The starting design is a 91-residue minibinder that lays its first and fourth helices against a helical surface of an HPt domain-containing protein from Methylobacterium.

Target sequence: MRPVYDPGTLTELEGIFGRPRLMDLLDRLRTEIAQRLRAPASDRATLGHDAHTLLSVSGSLGFNELSGRCAEMERACLQGADLTRPLAAAQAAATNAIAAIEILRDRR

Starting binder sequence: SSRAAREAAIAMGRELAELLIKQFGLPNLDVVRELAEGFLESSNQEEYVARVRKRLGSLSEDDARKLYRLFRLNGEEFSAFFENQDEEEEQ

Predicted structure:
Amino acid sequence: MRPVYDPGTLTELEGIFGRPRLMDLLDRLRTEIAQRLRAPASDRATLGHDAHTLLSVSGSLGFNELSGRCAEMERACLQGADLTRPLAAAQAAATNAIAAIEILRDRR
Amino acid sequence: SSRAAREAAIAMGRELAELLIKQFGLPNLDVVRELAEGFLESSNQEEYVARVRKRLGSLSEDDARKLYRLFRLNGEEFSAFFENQDEEEEQ
Repeated sequence: MRPVYDPGTLTELEGIFGRPRLMDLLDRLRTEIAQRLRAPASDRATLGHDAHTLLSVSGSLGFNELSGRCAEMERACLQGADLTRPLAAAQAAATNAIAAIEILRDRR
Repeated sequence: SSRAAREAAIAMGRELAELLIKQFGLPNLDVVRELAEGFLESSNQEEYVARVRKRLGSLSEDDARKLYRLFRLNGEEFSAFFENQDEEEEQ
């Protein structure tokens, strides 16, 4: 099973700019998920752009499961393929990411 | 307010630019700005890494990858900071 996030990435980022800024960036990822995946755009160009934004932000934070599913969704948008499975997979990965963020924010 | 949010983004961008100088041994803010502009011009991380290492040959590949990540994650703050710098310089 692929991990929801890479702890090494988060440790590195925390070391650079500190925990408060890292928590702020994790909160931004939650907001991006809500805006782009909870009520996904119906138009493929916009959805593809949203998928690209999410894959980039989530990947940069080490959330590789979500990033990978968003990359699959972006490809489906660009290729005109069926979106049902890629969107569901991205939404499931997003649920896992949100749960992990809540745990990370609760640590001391 | 939206004014308070912009002021906070500018302050964070300044702090991050100063952290980049310290963390990566960069010479000054002009170099940080150049690296931020290179990020905006790059299509992917590998293109950015090559650009950065060509410009700053002493930076490791790992450091260039870190810079890409930091500009990706903090784009709004860097943009707010450099836009504010331009406005101040025009006065």

From binder helix 1, Leu16 and Leu19 rest against target Phe17, and Met12 meets target Arg21. From helix 4, Leu70 covers target Ile16 and Phe17, while Leu73 settles among target Leu13, Leu25, Ser60 and Leu61. Around them, binder Lys66, Arg69, Arg72, Asn74 and Glu77 make polar contacts. All structures and binding effects described here are computed, not measured.

The first step puts histidine in place of Gln23, a helix 1 residue with no lasting contact with the target. In terms of predicted binding, the replacement makes the binder superior to the starting design. His23 lies against target Ile16, and its compact ring probably covers that side chain better than a flexible amide does. This variant becomes the current lead.

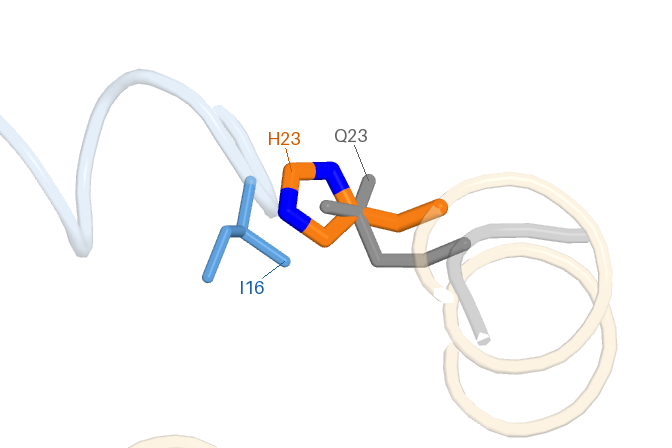
Histidine (orange) in place of binder Gln23 (gray), with target Ile16 (blue). The close-ups each come from a single predicted structure, whose polar contacts are dashed; some don't hold up in repeat predictions, and the text doesn't count them.

Next comes tyrosine in place of Leu16, which touches target Phe17 from helix 1. The replacement is predicted to be highly unfavorable for binding. Tyr16 keeps that contact and also hydrogen-bonds to target Arg21. Elsewhere, binder Arg69 gains a salt bridge to target Glu12, while binder Met12 parts from target Arg21. The larger ring may disturb the arrangement around that arginine at a cost the added bonds cannot repay.

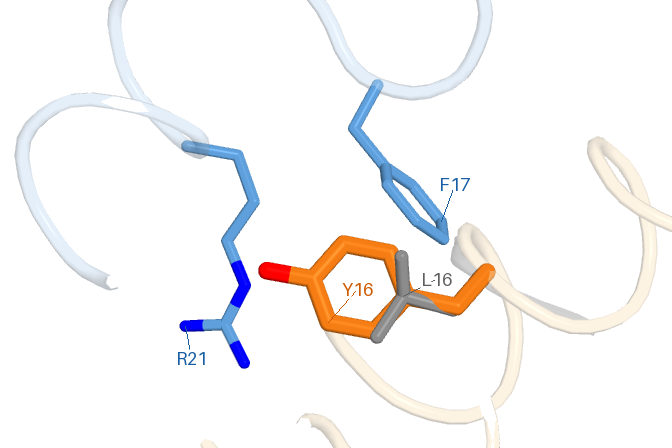
Tyrosine in place of binder Leu16, with target Phe17 and Arg21.

One helical turn along, alanine is tried in place of Leu19, another neighbor of target Phe17. When it is introduced into the current lead, modelled binding is left essentially unchanged. Ala19 still reaches the ring, binder Leu20 joins it, and binder Leu16 meets target Arg21. These neighbors may compensate for the shorter side chain. The lead keeps Leu19.

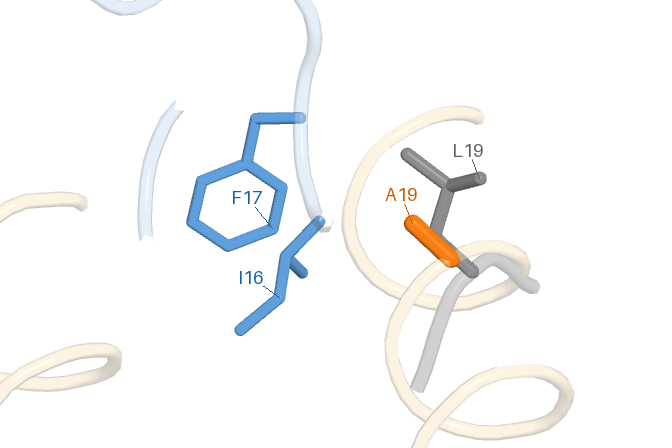
Alanine in place of binder Leu19, with target Ile16 and Phe17.

On helix 4, methionine goes in place of Asn74, which hydrogen-bonds to target Arg21. In computed binding, this variant is far inferior to the current lead. It cannot be placed reliably on the target, so its contacts are unknown. Loss of the amide oxygen, a good acceptor for arginine, is a plausible cause.

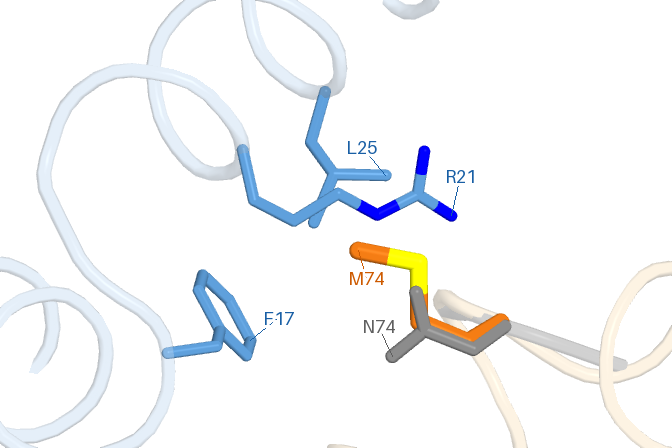
Methionine in place of binder Asn74, overlaid on the earlier design's pose, with target Phe17, Arg21 and Leu25.

The next step puts glutamine in place of Arg69, a helix 4 residue that lies along target Ser60 and hydrogen-bonds to its backbone. The replacement is expected to be strongly unfavorable. Gln69 only grazes the serine, although binder Leu16 and Leu20 gain contact with target Arg21 and Phe17, respectively. Glutamine can donate hydrogen bonds, but it probably lacks the reach and charge that suit this site.

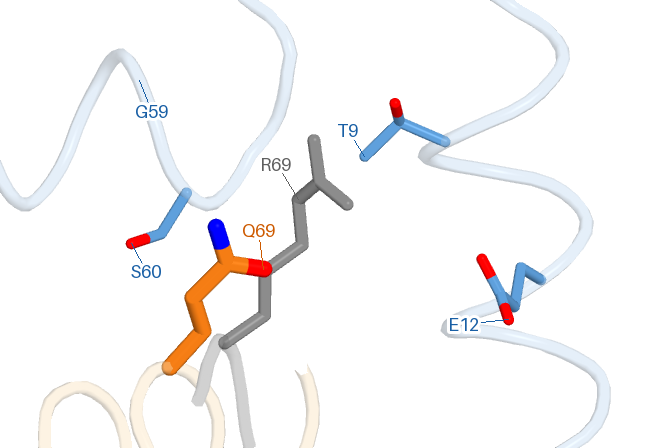
Glutamine in place of binder Arg69, with target Thr9, Glu12, Gly59 and Ser60.

Tyrosine is then tried in place of Asn74, the hydrogen-bond partner of target Arg21. When it enters the current lead, predicted binding is greatly weakened. As with methionine, no dependable arrangement of the complex emerges. The two results suggest that the position needs a short polar group, and that a hydroxyl at the end of a bulky ring is no substitute.

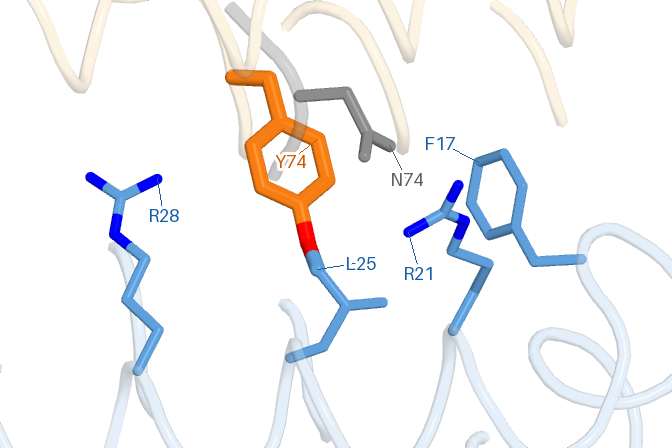
Tyrosine in place of binder Asn74, with target Phe17, Arg21, Leu25 and Arg28.

Back on helix 1, tryptophan goes in place of His23, which leans on target Ile16. In terms of modelled binding, this makes the binder far inferior to the current lead. Its position on the target is too uncertain for contacts to be read. The double ring may be too large for a site that accommodates histidine.

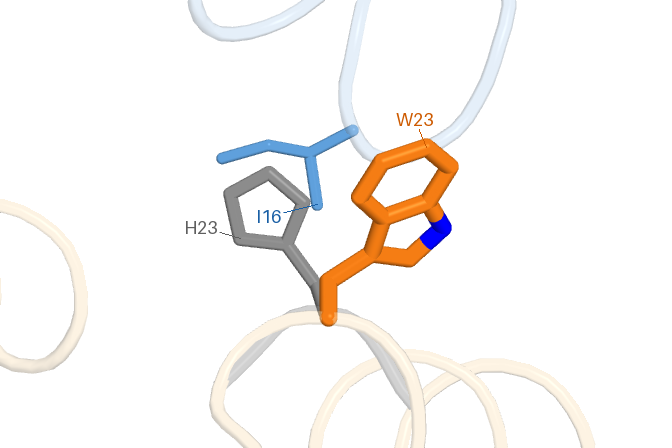
Tryptophan in place of binder His23, overlaid on the earlier design's pose, with target Ile16.

The following step sets valine in place of Arg72, which touches and hydrogen-bonds to target Ser56 from helix 4. The replacement is predicted to be favorable for binding. Val72 gives up the hydrogen bond but fits against target Ser56 and Ser60, and binder Arg69 gains a salt bridge to target Glu12. A compact side chain probably suits these small serines, and removing a nearby positive charge may help Arg69 settle. Val72 joins His23 in the current lead.

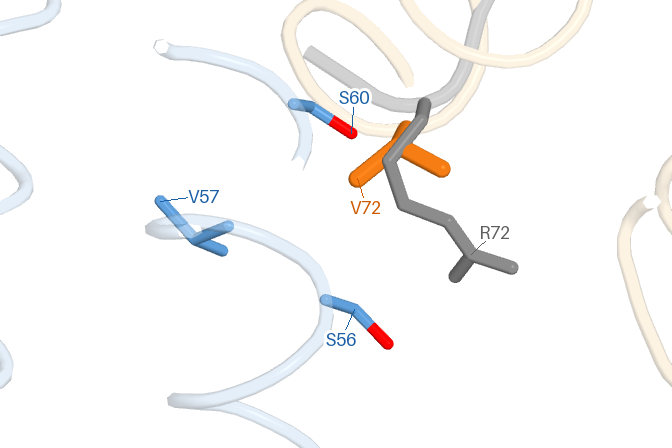
Valine in place of binder Arg72, with target Ser56, Val57 and Ser60.

On helix 2, alanine goes in place of Glu41, which has no regular partner on the target. When this replacement is made, computed binding stays about the same. Ala41 makes no persistent contact either, as expected of a position away from the interface, and it is not carried forward.

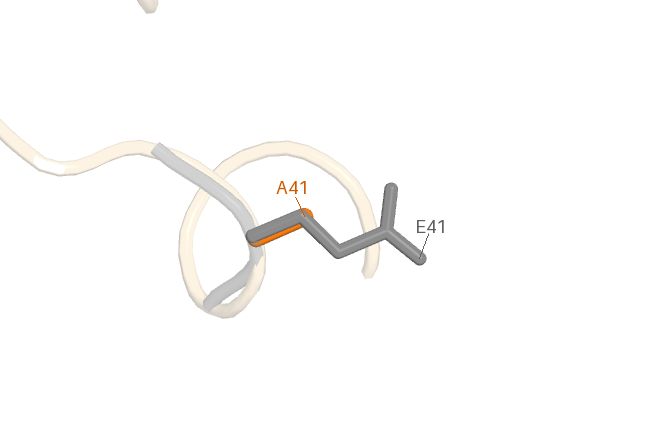
Alanine in place of binder Glu41, with no target residue near enough to be drawn.

Leucine is next tried in place of Arg69, which now pairs with target Glu12 and lies along target Ser60. The resulting binder is predicted to be far inferior to the current lead. Leu69 still touches the serine but cannot form the salt bridge. Together with the glutamine result, this suggests that the position depends on arginine's charged, hydrogen-bonding tip.

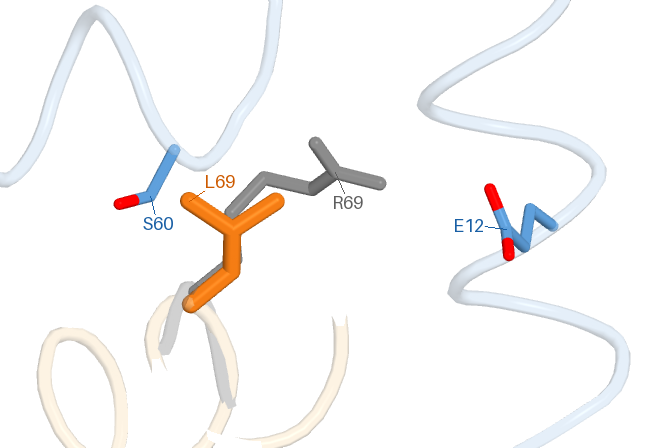
Leucine in place of binder Arg69, with target Glu12 and Ser60.

Another step puts proline in place of Val72, the residue against target Ser56 and Ser60. The replacement is computed to be very unfavorable for binding. Pro72 keeps no steady hold on the target, although binder Leu16 gains contact with target Arg21 and binder Leu20 with target Phe17. Proline lacks the backbone amide hydrogen that a helix uses, so it may also distort helix 4.

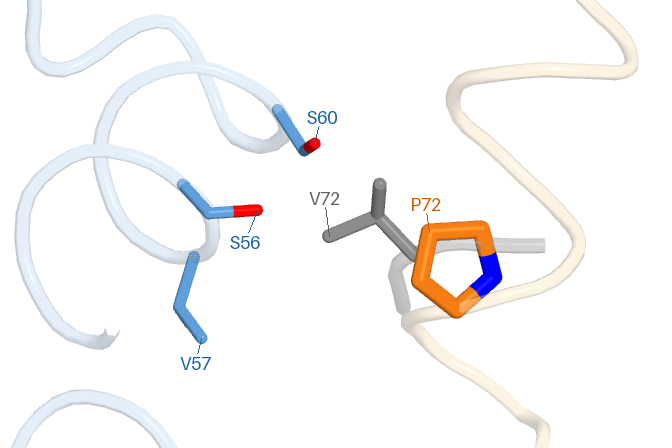
Proline in place of binder Val72, with target Ser56, Val57 and Ser60.

Farther along helix 4, tyrosine goes in place of Glu77, which forms salt bridges with target Arg21 and Arg28. When it is introduced, predicted binding is sharply weakened. Tyr77 finds no lasting partner, and binder Leu19 loses touch with target Phe17. The likely cause is the loss of a negative charge that complements both arginines.

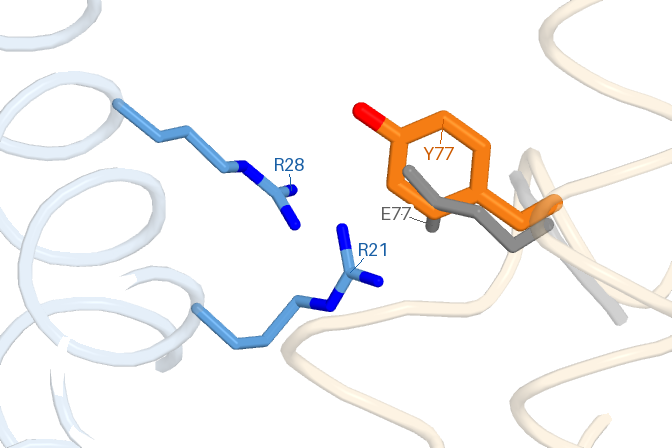
Tyrosine in place of binder Glu77, with target Arg21 and Arg28.

Valine is then set in place of Leu70, which covers target Ile16 and Phe17 from helix 4. In terms of predicted binding, this makes the binder superior to the current lead. Val70 touches only target Ile16, and binder Lys66 loses its salt bridge to target Glu12. However, binder Phe24 now reaches target Ile16, and binder Leu73 reaches target Val57. The smaller side chain seems to let its neighbors seat more closely. Val70 is carried forward with His23 and Val72.

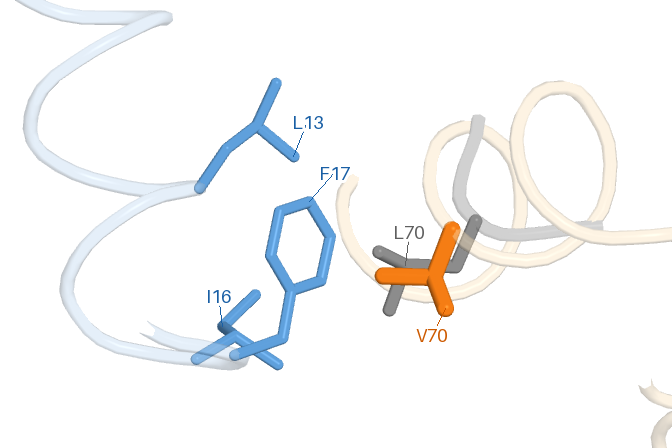
Valine in place of binder Leu70, with target Leu13, Ile16 and Phe17.

A turn earlier on that helix, arginine goes in place of Lys66, which now rests against target Glu12 and Ile16. The replacement is modelled as neutral for binding. Arg66 forms a salt bridge with the glutamate but leaves the isoleucine, an exchange that may roughly cancel out. The lead retains Lys66.

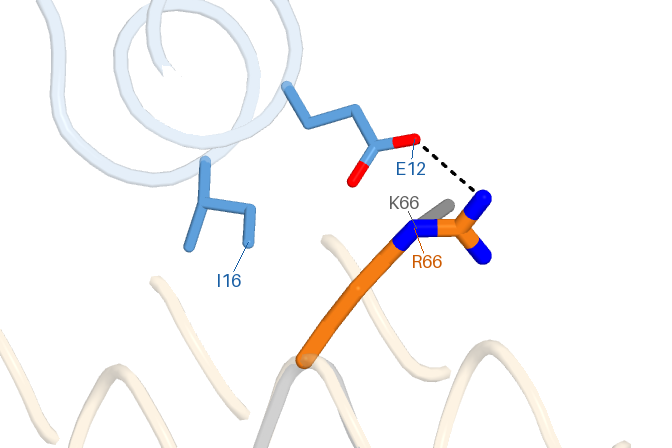
Arginine in place of binder Lys66, with target Glu12 and Ile16.

The next step tries phenylalanine in place of Val72, beside target Ser56 and Ser60. When it is introduced into the current lead, computed binding is weakened. Phe72 touches both serines and target Val57. Binder Arg69 trades its packing against target Ser60 for a hydrogen bond to that residue's backbone, and binder Val70 reaches target Phe17. Binder Leu73, meanwhile, loses its contact with target Val57 and its backbone hydrogen bond to target Arg28. The ring appears to gain its place at Leu73's expense.

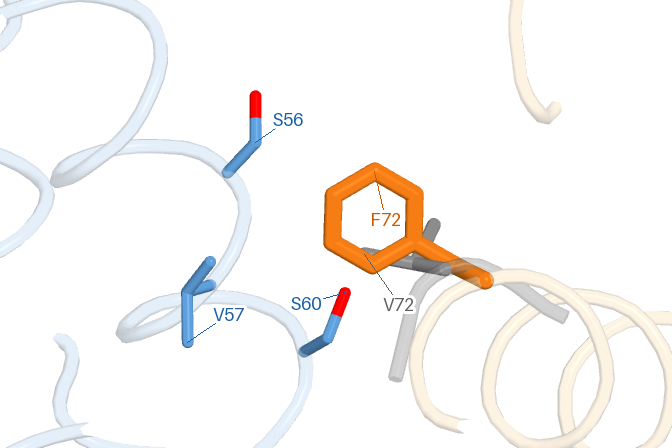
Phenylalanine in place of binder Val72, with target Ser56, Val57 and Ser60.

Lysine then goes in place of Val70, which touches target Ile16. This is predicted to be highly unfavorable for binding. Lys70 lies against target Phe17 instead, while binder Phe24 parts from target Ile16 and binder Leu73 from target Val57. A long side chain probably undoes the close seating that valine allows, and its charge would be costly among nonpolar neighbors.

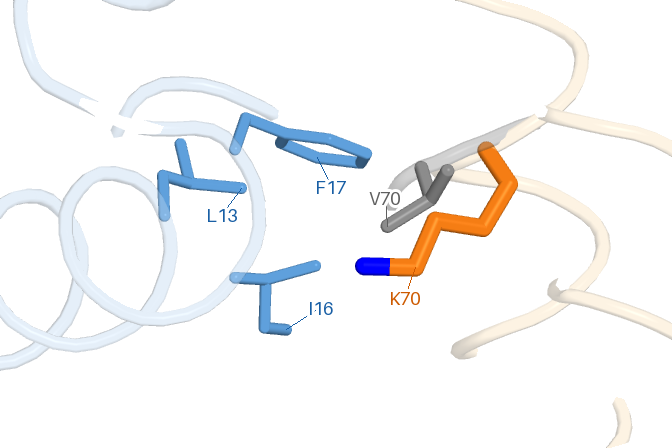
Lysine in place of binder Val70, with target Leu13, Ile16 and Phe17.

Lysine is also tried in place of Leu19, next to target Phe17. In modelled binding, this variant is on par with the current lead. Lys19 maintains the contact, presumably through its hydrocarbon stem, with the charge left in water. Like the alanine result, this points to a tolerant position. Leu19 stays in the lead.

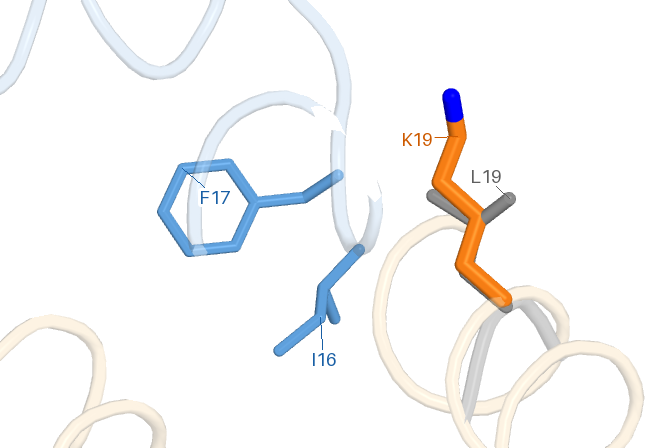
Lysine in place of binder Leu19, with target Ile16 and Phe17.

On the same helix, methionine goes in place of His23, the neighbor of target Ile16. The replacement is expected to be unfavorable for binding. Met23 keeps that contact, but binder Phe24 and Val70 lose theirs with the isoleucine, and Val70 shifts to target Phe17 as binder Leu19 leaves it. Binder Lys66 regains its salt bridge to target Glu12, and binder Ser43 makes a backbone hydrogen bond to target His52. These polar gains apparently do not offset the looser packing around target Ile16.

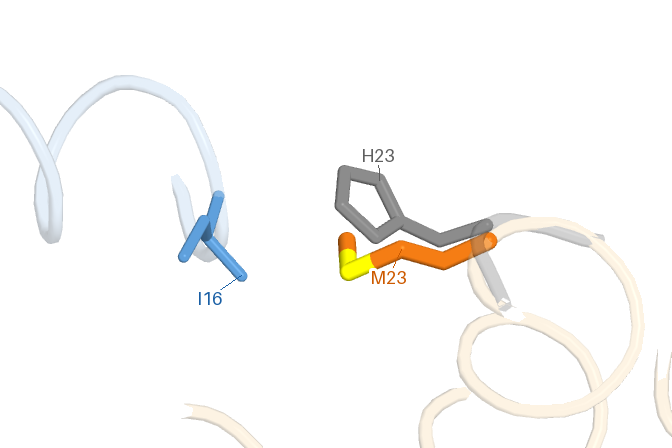
Methionine in place of binder His23, with the earlier binder overlaid on the new pose beside target Ile16.

The best design of the series carries histidine in place of Gln23, valine in place of Leu70 and valine in place of Arg72. Its predicted binding is far better than that of the starting design, and its interface is modelled with confidence.

Final binder sequence: SSRAAREAAIAMGRELAELLIKHFGLPNLDVVRELAEGFLESSNQEEYVARVRKRLGSLSEDDARKLYRVFVLNGEEFSAFFENQDEEEEQ

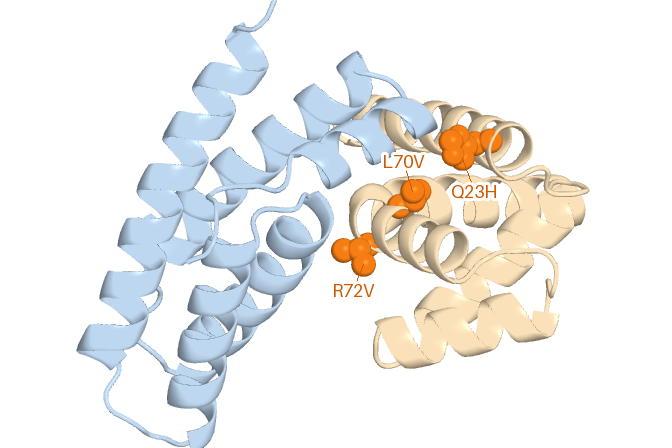
The whole final complex, with the target in pale blue, the binder in pale orange and the side chains that differ from the start as orange spheres.

The predictions favor a binder that fits closely over the target's nonpolar patch and complements the charges on either side. Binder Leu73, which was never varied, sits among target Leu13, Leu25, Val57, Ser60 and Leu61. Binder Leu16 meets target Phe17, while binder His23, Phe24 and Val70 gather around target Ile16. Modest size is preferred: leucine over tyrosine at binder position 16, histidine's small ring at 23, and valine at 70 and 72. The favored polar groups are an arginine at 69 for target Glu12 and Ser60, a short amide at 74 for target Arg21, and a carboxylate at 77 for target Arg21 and Arg28.

Binder positions 19, 41 and 66 tolerate the replacements tried. The predictions disfavor large aromatic rings at 16, 23, 72, 74 and 77, methionine at 23 or 74, proline at 72, lysine at 70, and loss of the charge at 69 or 77. An added hydrogen bond or salt bridge is no assurance of better predicted binding, especially when it comes at the expense of neighboring contacts.